The surface we are looking at belongs to an HNH endonuclease family protein from Streptomyces. The binder covered a stretch of helices bearing an exposed tryptophan and several charged side chains, along with a neighbouring strand and an acidic loop.

Here is the target: MTSVVAARAEVLKEEVVVAPVREVGCKLSGGRWYSAYDNQYIDGPAAPGIDHFVPLAEAWDSGASQWSPAERQAYANDLDAARSLIAVSAKTSRSKADQDPTTWLPPFEGYRCQYIADWIVTKIRWQLSIDTTGKSALAEAAAGCANAPVGVPLAR

And here is the starting minibinder, 66 residues long: EPEVVDLDDDLPRARKKGRRRYRLVEEAPPPDPDADPDEYRKLQMAPDGYLYRYDYRDGEWYRYEP

A model of the two together, with the target as the first chain:
Amino acid sequence: MTSVVAARAEVLKEEVVVAPVREVGCKLSGGRWYSAYDNQYIDGPAAPGIDHFVPLAEAWDSGASQWSPAERQAYANDLDAARSLIAVSAKTSRSKADQDPTTWLPPFEGYRCQYIADWIVTKIRWQLSIDTTGKSALAEAAAGCANAPVGVPLAR
Amino acid sequence: EPEVVDLDDDLPRARKKGRRRYRLVEEAPPPDPDADPDEYRKLQMAPDGYLYRYDYRDGEWYRYEP
């Protein structure tokens, strides 16, 4: 069973912009990641945070509480979708916490349309609900976004 | 039955949609020893399929039970 920590390692490996190099004693040094939330590069020894687009608490509140434990584990470690887990700055990951678009959007305005799309795709992929306030916030934030079709690989 | 607490009092007030509730547990799964200390403040998915959070103020683990 894959833990969130094991999924972190895979996301960091998959999303690295400049891979870290192995040094004497098997330690890794360097590495560069891009944080779309705040349009920043993160260079080692700093490390990005790993963010669930739809936070774990939000998923629980949106229907995951009714799933089997194994299915909740699969959600937390969903490496099969392009943007279910993302490497971002630790600062913006902490600032977002368990918030939804009603109360938090990425500070980089150039990413907001994609963030909204990825939020919706994740909810559809896992058949999670969106409350009335959340629907209004998504519609308002998306008002200036290009309308493009998306494919959603369903997990359920 | 289990004691329920509010762990979100140190987060921005504007982010609240309603209180999320947590229960103290003594046998929460241990974190990965290589985990970033800042990850302890986030909800973590344990092998039992439940969500847990470390509270740095009392050094205890809590299970998410809204």

Every structure and every verdict on binding here was computed, and none was measured. Each design was made from the best one so far, which I'll call the baseline.

We began with E39F and Y50P. The binder's E39, in a loop, formed a salt bridge with target R8, and Y50, in the third strand, lay against target W60. This design was predicted to bind far more weakly, and no reliable placement emerged. Proline lacks a backbone NH and may have disrupted the strand, though the two swaps were not separated.

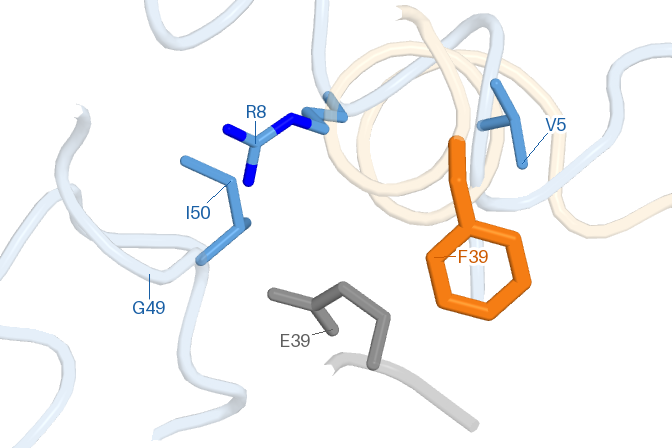
E39F, laid onto the earlier pose near target V5, R8, G49 and I50, with the old side chain gray, the new one orange and the target's residues blue. These views use one predicted model apiece and draw its polar contacts as dashes; the text follows the consensus of the predictions, so the two can differ.

Next came two loop swaps, D32P and A35L. D32 rested on target V5, which A35 only grazed. Predicted binding was essentially unchanged, and the baseline stayed. Neither new residue kept a lasting contact, suggesting that these touches on V5 contributed little.

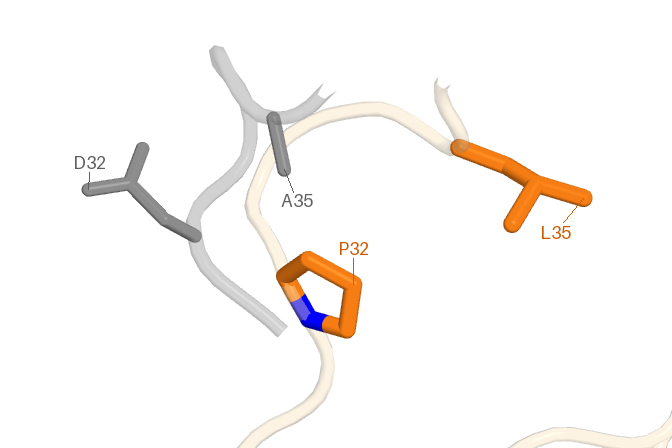
D32P and A35L, with the old binder laid onto the new pose and no target residue near enough to draw.

Then we had L24R and E39R. L24, in the first strand, had no regular partner on the target, while E39 had its salt bridge to target R8. Together the swaps were predicted to boost binding, and both entered the baseline. Neither arginine held a steady contact, but binder D36 took up a salt bridge with R8 and binder R41 settled against target R94, while binder K42 lost a hydrogen bond to target S93. The benefit may have come indirectly, through a rearranged loop.

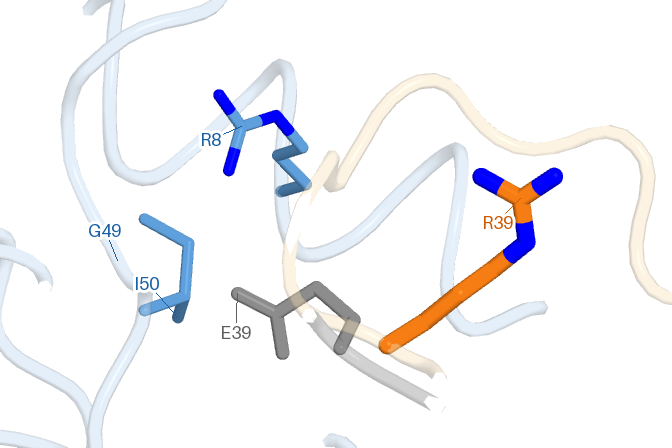
E39R beside target R8, G49 and I50.

K17L and R20K changed two basic loop residues. K17 paired with target E58. R20 lay against target A57 and D98, formed salt bridges with E58 and D61, and hydrogen-bonded to the D98 backbone. The design was predicted to bind about as well as the baseline and was not kept. L17 made no lasting contact, K20 paired with target D61 and D98, and binder M45 picked up target L56. Lysine probably preserved the positive charge that suited this acidic patch.

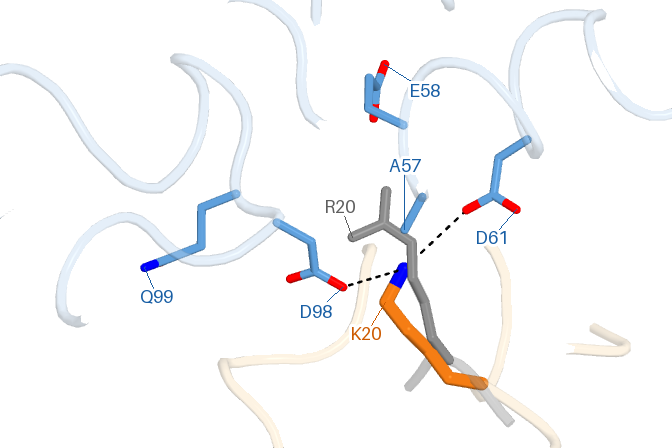
R20K among target A57, E58, D61, D98 and Q99.

What about D34V with K42Y? Both sat in a loop, where D34 had no consistent contact and K42 hydrogen-bonded to the backbone of target I50. The pair was predicted to diminish binding sharply, leaving no trustworthy pose. A bulky ring may have been a poor substitute for lysine's flexible, charged tip, although the valine could also have contributed.

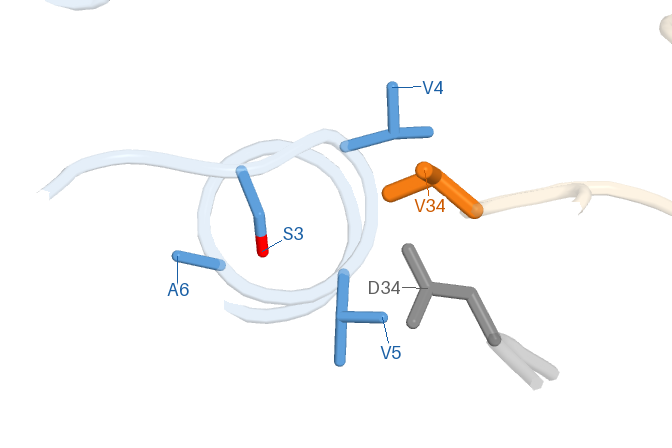
D34V, laid onto the earlier pose near target S3, V4, V5 and A6.

Another design combined the loop swaps L11Y and P37R. L11 leaned on target A97, and P37 on the target's R8 and A46. It was predicted to bind more weakly. Y11 merely brushed target A97 and D98, and R37 found no partner. Binder D36 lost target R8 and binder R41 left target R94, although binder K42 gained bonds to target D51 and S93. Replacing a rigid proline with a positive charge near R8 may have unsettled that loop, but the tyrosine's share was unknown.

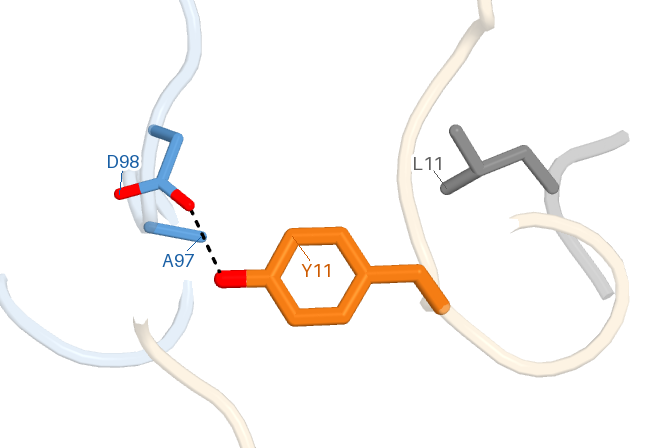
L11Y near target A97 and D98, with the old binder laid onto the new pose.

K42M came alone, replacing the lysine that hydrogen-bonded to the backbone of target I50. This binder was predicted to bind much more weakly. M42 held no steady contact, the pose moved, and binder D38 lost its salt bridge to target R94. Methionine has a similar reach but no charged amino group, so that group was probably what mattered. The earlier tyrosine lacked it too.

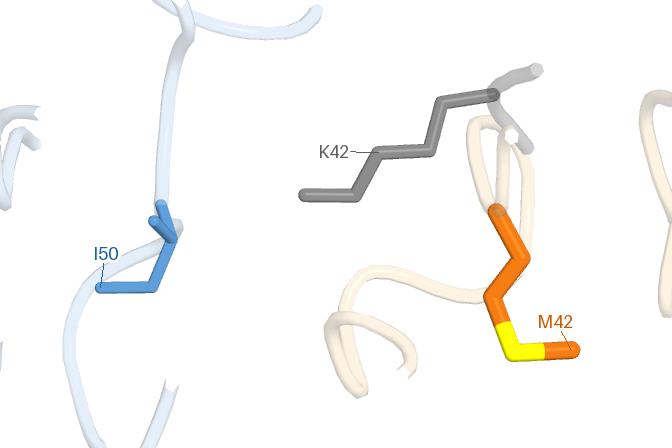
K42M beside target I50.

The next pair was R20W and D38I, both in loops. R20 had its network around target E58, D61 and D98, and D38 lay against target R94 in a salt bridge. The swaps were predicted to diminish binding. W20 packed against target A57, W60 and D61 and hydrogen-bonded to D61, while I38 touched nothing consistently. Binder R41 and K42 also let go of target R94 and I50, respectively. The new aromatic packing apparently could not repay the lost polar contacts.

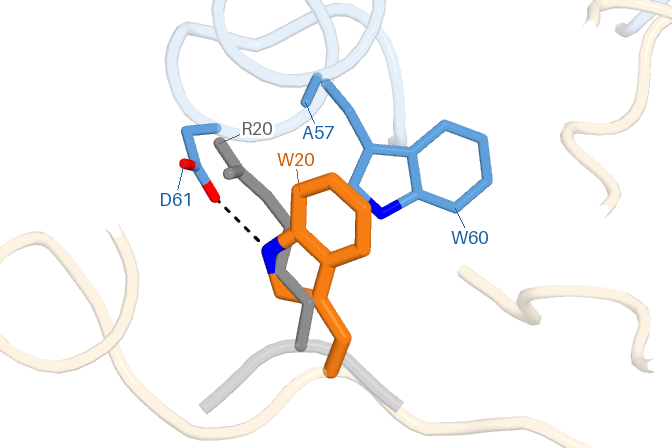
R20W near target A57, W60 and D61, with the old binder laid onto the new pose.

P47S and G49L lay around the turn into the binder's third strand. P47 skimmed target Q73, and binder G49 made a backbone hydrogen bond to target R72. The prediction was for far weaker binding, with no dependable placement. Glycine allows backbone angles that leucine resists, and proline stiffens a turn, so either swap could have distorted this corner.

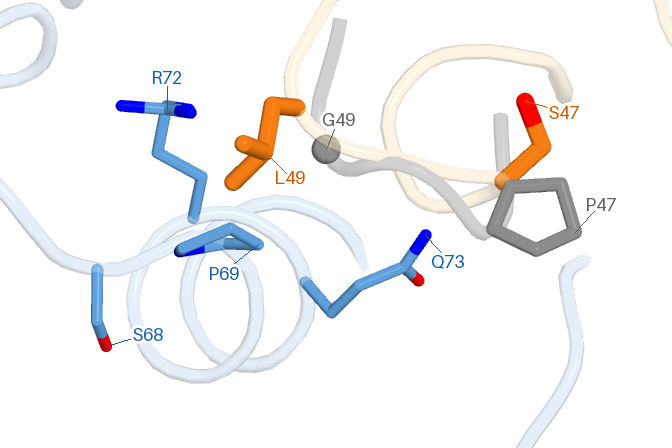
G49L and P47S, laid onto the earlier pose near target S68, P69, R72 and Q73.

With L11I, the loop leucine resting on target A97 became its isomer. Predicted binding held level, and the baseline stood. I11 lay against target Q99 instead, and binder M45 gained target L56. This spot seemed to accept either aliphatic shape.

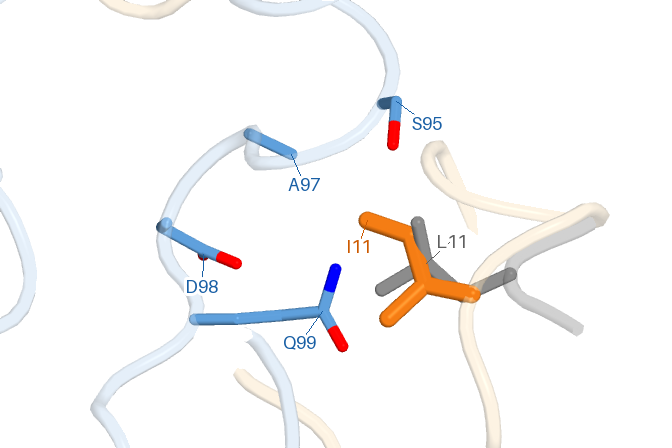
L11I near target S95, A97, D98 and Q99.

Then came the loop swaps P37I and D48M. P37 sat against the target's R8 and A46, while D48 just reached target P69. The design was predicted to bind far more weakly and could not be placed with confidence. Both designs lacking P37 had now fared poorly, hinting that proline shaped this loop, but each carried a second swap.

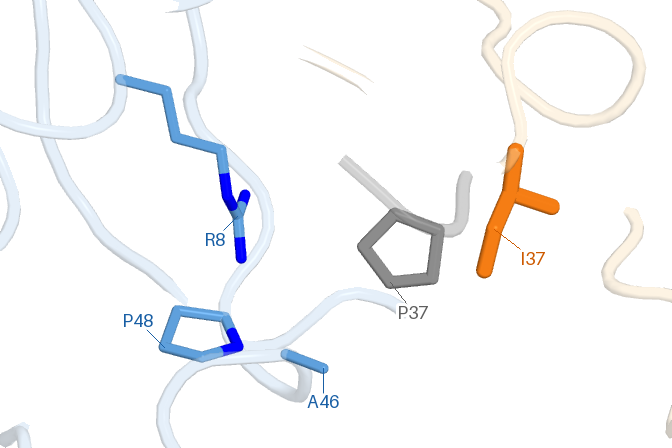
P37I, laid onto the earlier pose near target R8, A46 and P48.

V4L changed a loop residue near the binder's N terminus that had no steady contact with the target. It was predicted to boost binding, and it joined the baseline. L4 made no lasting contact either. Binder M45 gained target L56, but that had also happened in designs that did not improve, so the contacts did not explain this result.

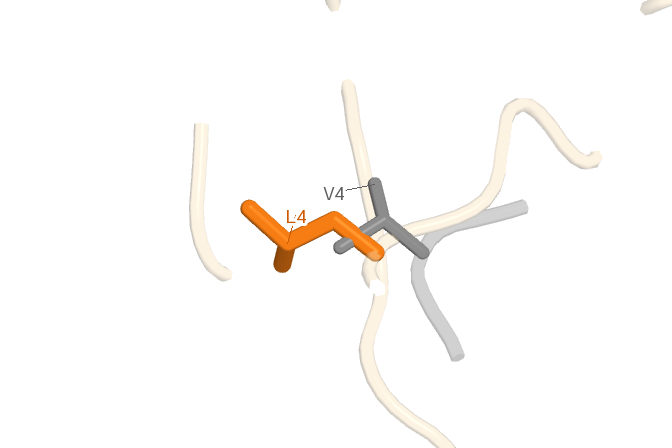
V4L, with no target residue near enough to draw.

D34Q and M45H followed. In this baseline the loop residue D34 touched target V5, and M45, in the second strand, nestled among target L56, R72, Q73 and A76. These swaps were predicted to diminish binding greatly, and the pose became uncertain. A rigid, polar histidine plausibly fitted that site less well than a flexible, nonpolar methionine, though I can't rule out the glutamine.

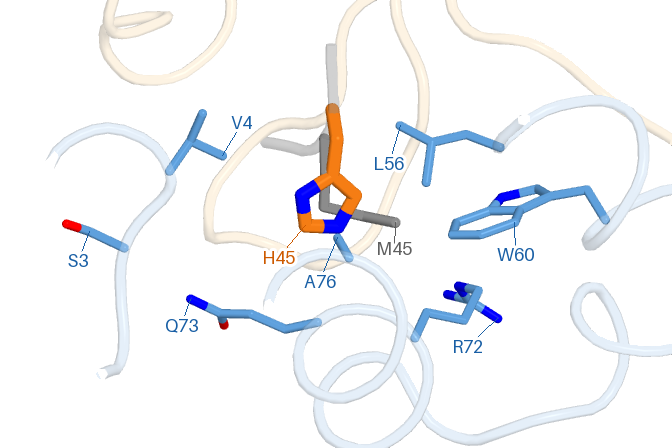
M45H with target residues including L56, W60, R72, Q73 and A76.

Now consider R20Q with R41Y. R20 formed salt bridges with target E58 and D61, and R41, also in a loop, lay against target R94 despite their like charges. The resulting binder was predicted to bind more weakly. Y41 still touched R94, but Q20 had no steady partner, the pose shifted, and binder K17 lost a salt bridge to target D100. Binder P33 and Y64 gained packing on target V5 and D61, respectively. As with tryptophan, the missing positive charge at position 20 was a likely cost, though again it was not isolated.

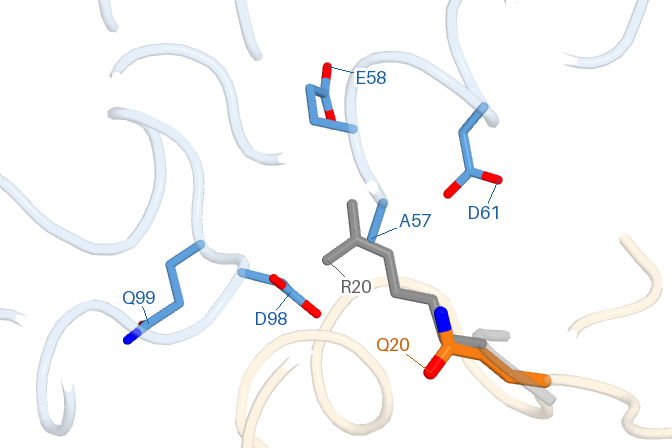
R20Q among target A57, E58, D61, D98 and Q99.

P30L and L43P removed one loop proline and introduced another. P30 had no regular target contact, and L43 rested on target A57. The design was predicted to bind more tightly and became the baseline. L30 remained without a partner, and P43 kept the contact with A57. The binder shifted, so that its R20 added a salt bridge to target D98 and its D38 traded target R94 for R8. Meanwhile its M45 lost target L56, and its D8 came near the like-charged D98. Proline may have set the loop in a useful shape, but the credit belonged to the pair.

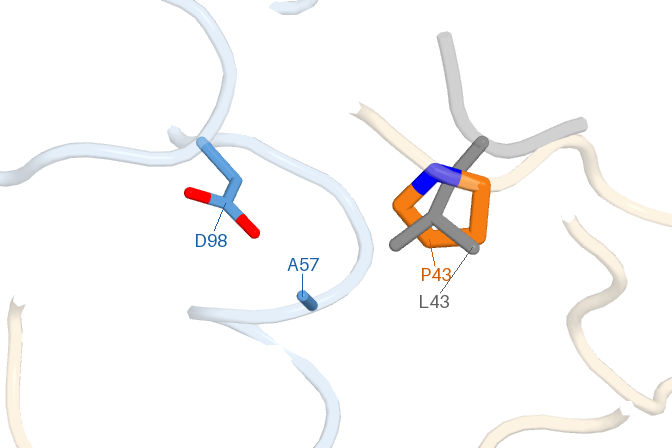
L43P beside target A57 and D98.

L51G replaced a leucine in the third strand that lay against target L56 and W60. This single swap was predicted to diminish binding severely, and no convincing pose remained. Glycine probably both emptied a hydrophobic contact and loosened the strand.

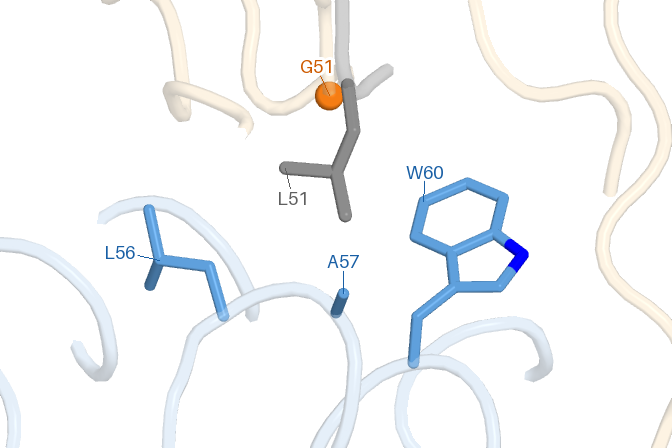
L51G near target L56, A57 and W60.

The best design overall therefore carried V4L, L24R, P30L, E39R and L43P. It was predicted to bind far more tightly than the start, with a confidently modelled interface.

Here is its sequence: EPELVDLDDDLPRARKKGRRRYRRVEEAPLPDPDADPDRYRKPQMAPDGYLYRYDYRDGEWYRYEP

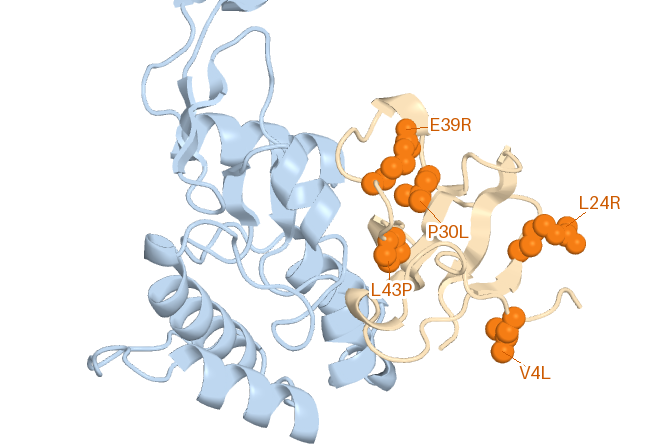
The whole final complex, with the target pale blue, the binder pale orange and the side chains that differ from the start as orange spheres.

So what did this target want? The predictions favored a hydrophobic face over target L56 and W60, built from binder Y50, L51, Y64 and P66, with the clearest evidence for leucine at 51. Beside it, they favored keeping the flexible, nonpolar M45 against target R72, Q73 and A76, along with the turn that let binder A46 and G49 make their backbone hydrogen bonds.

On the polar side, they favored a positive charge at binder position 20, facing target E58, D61 and D98, and lysine at 42, which ended up bonded to target D51 and S93. The things to avoid were stripping the side chain from 51 or the charge from 42 and, less certainly because those swaps came in pairs, a neutral residue at 20, histidine at 45, bulk at 49, proline at 50, or losing the proline at 37. The predicted gains came from swaps in loops and away from the interface that left those anchors in place.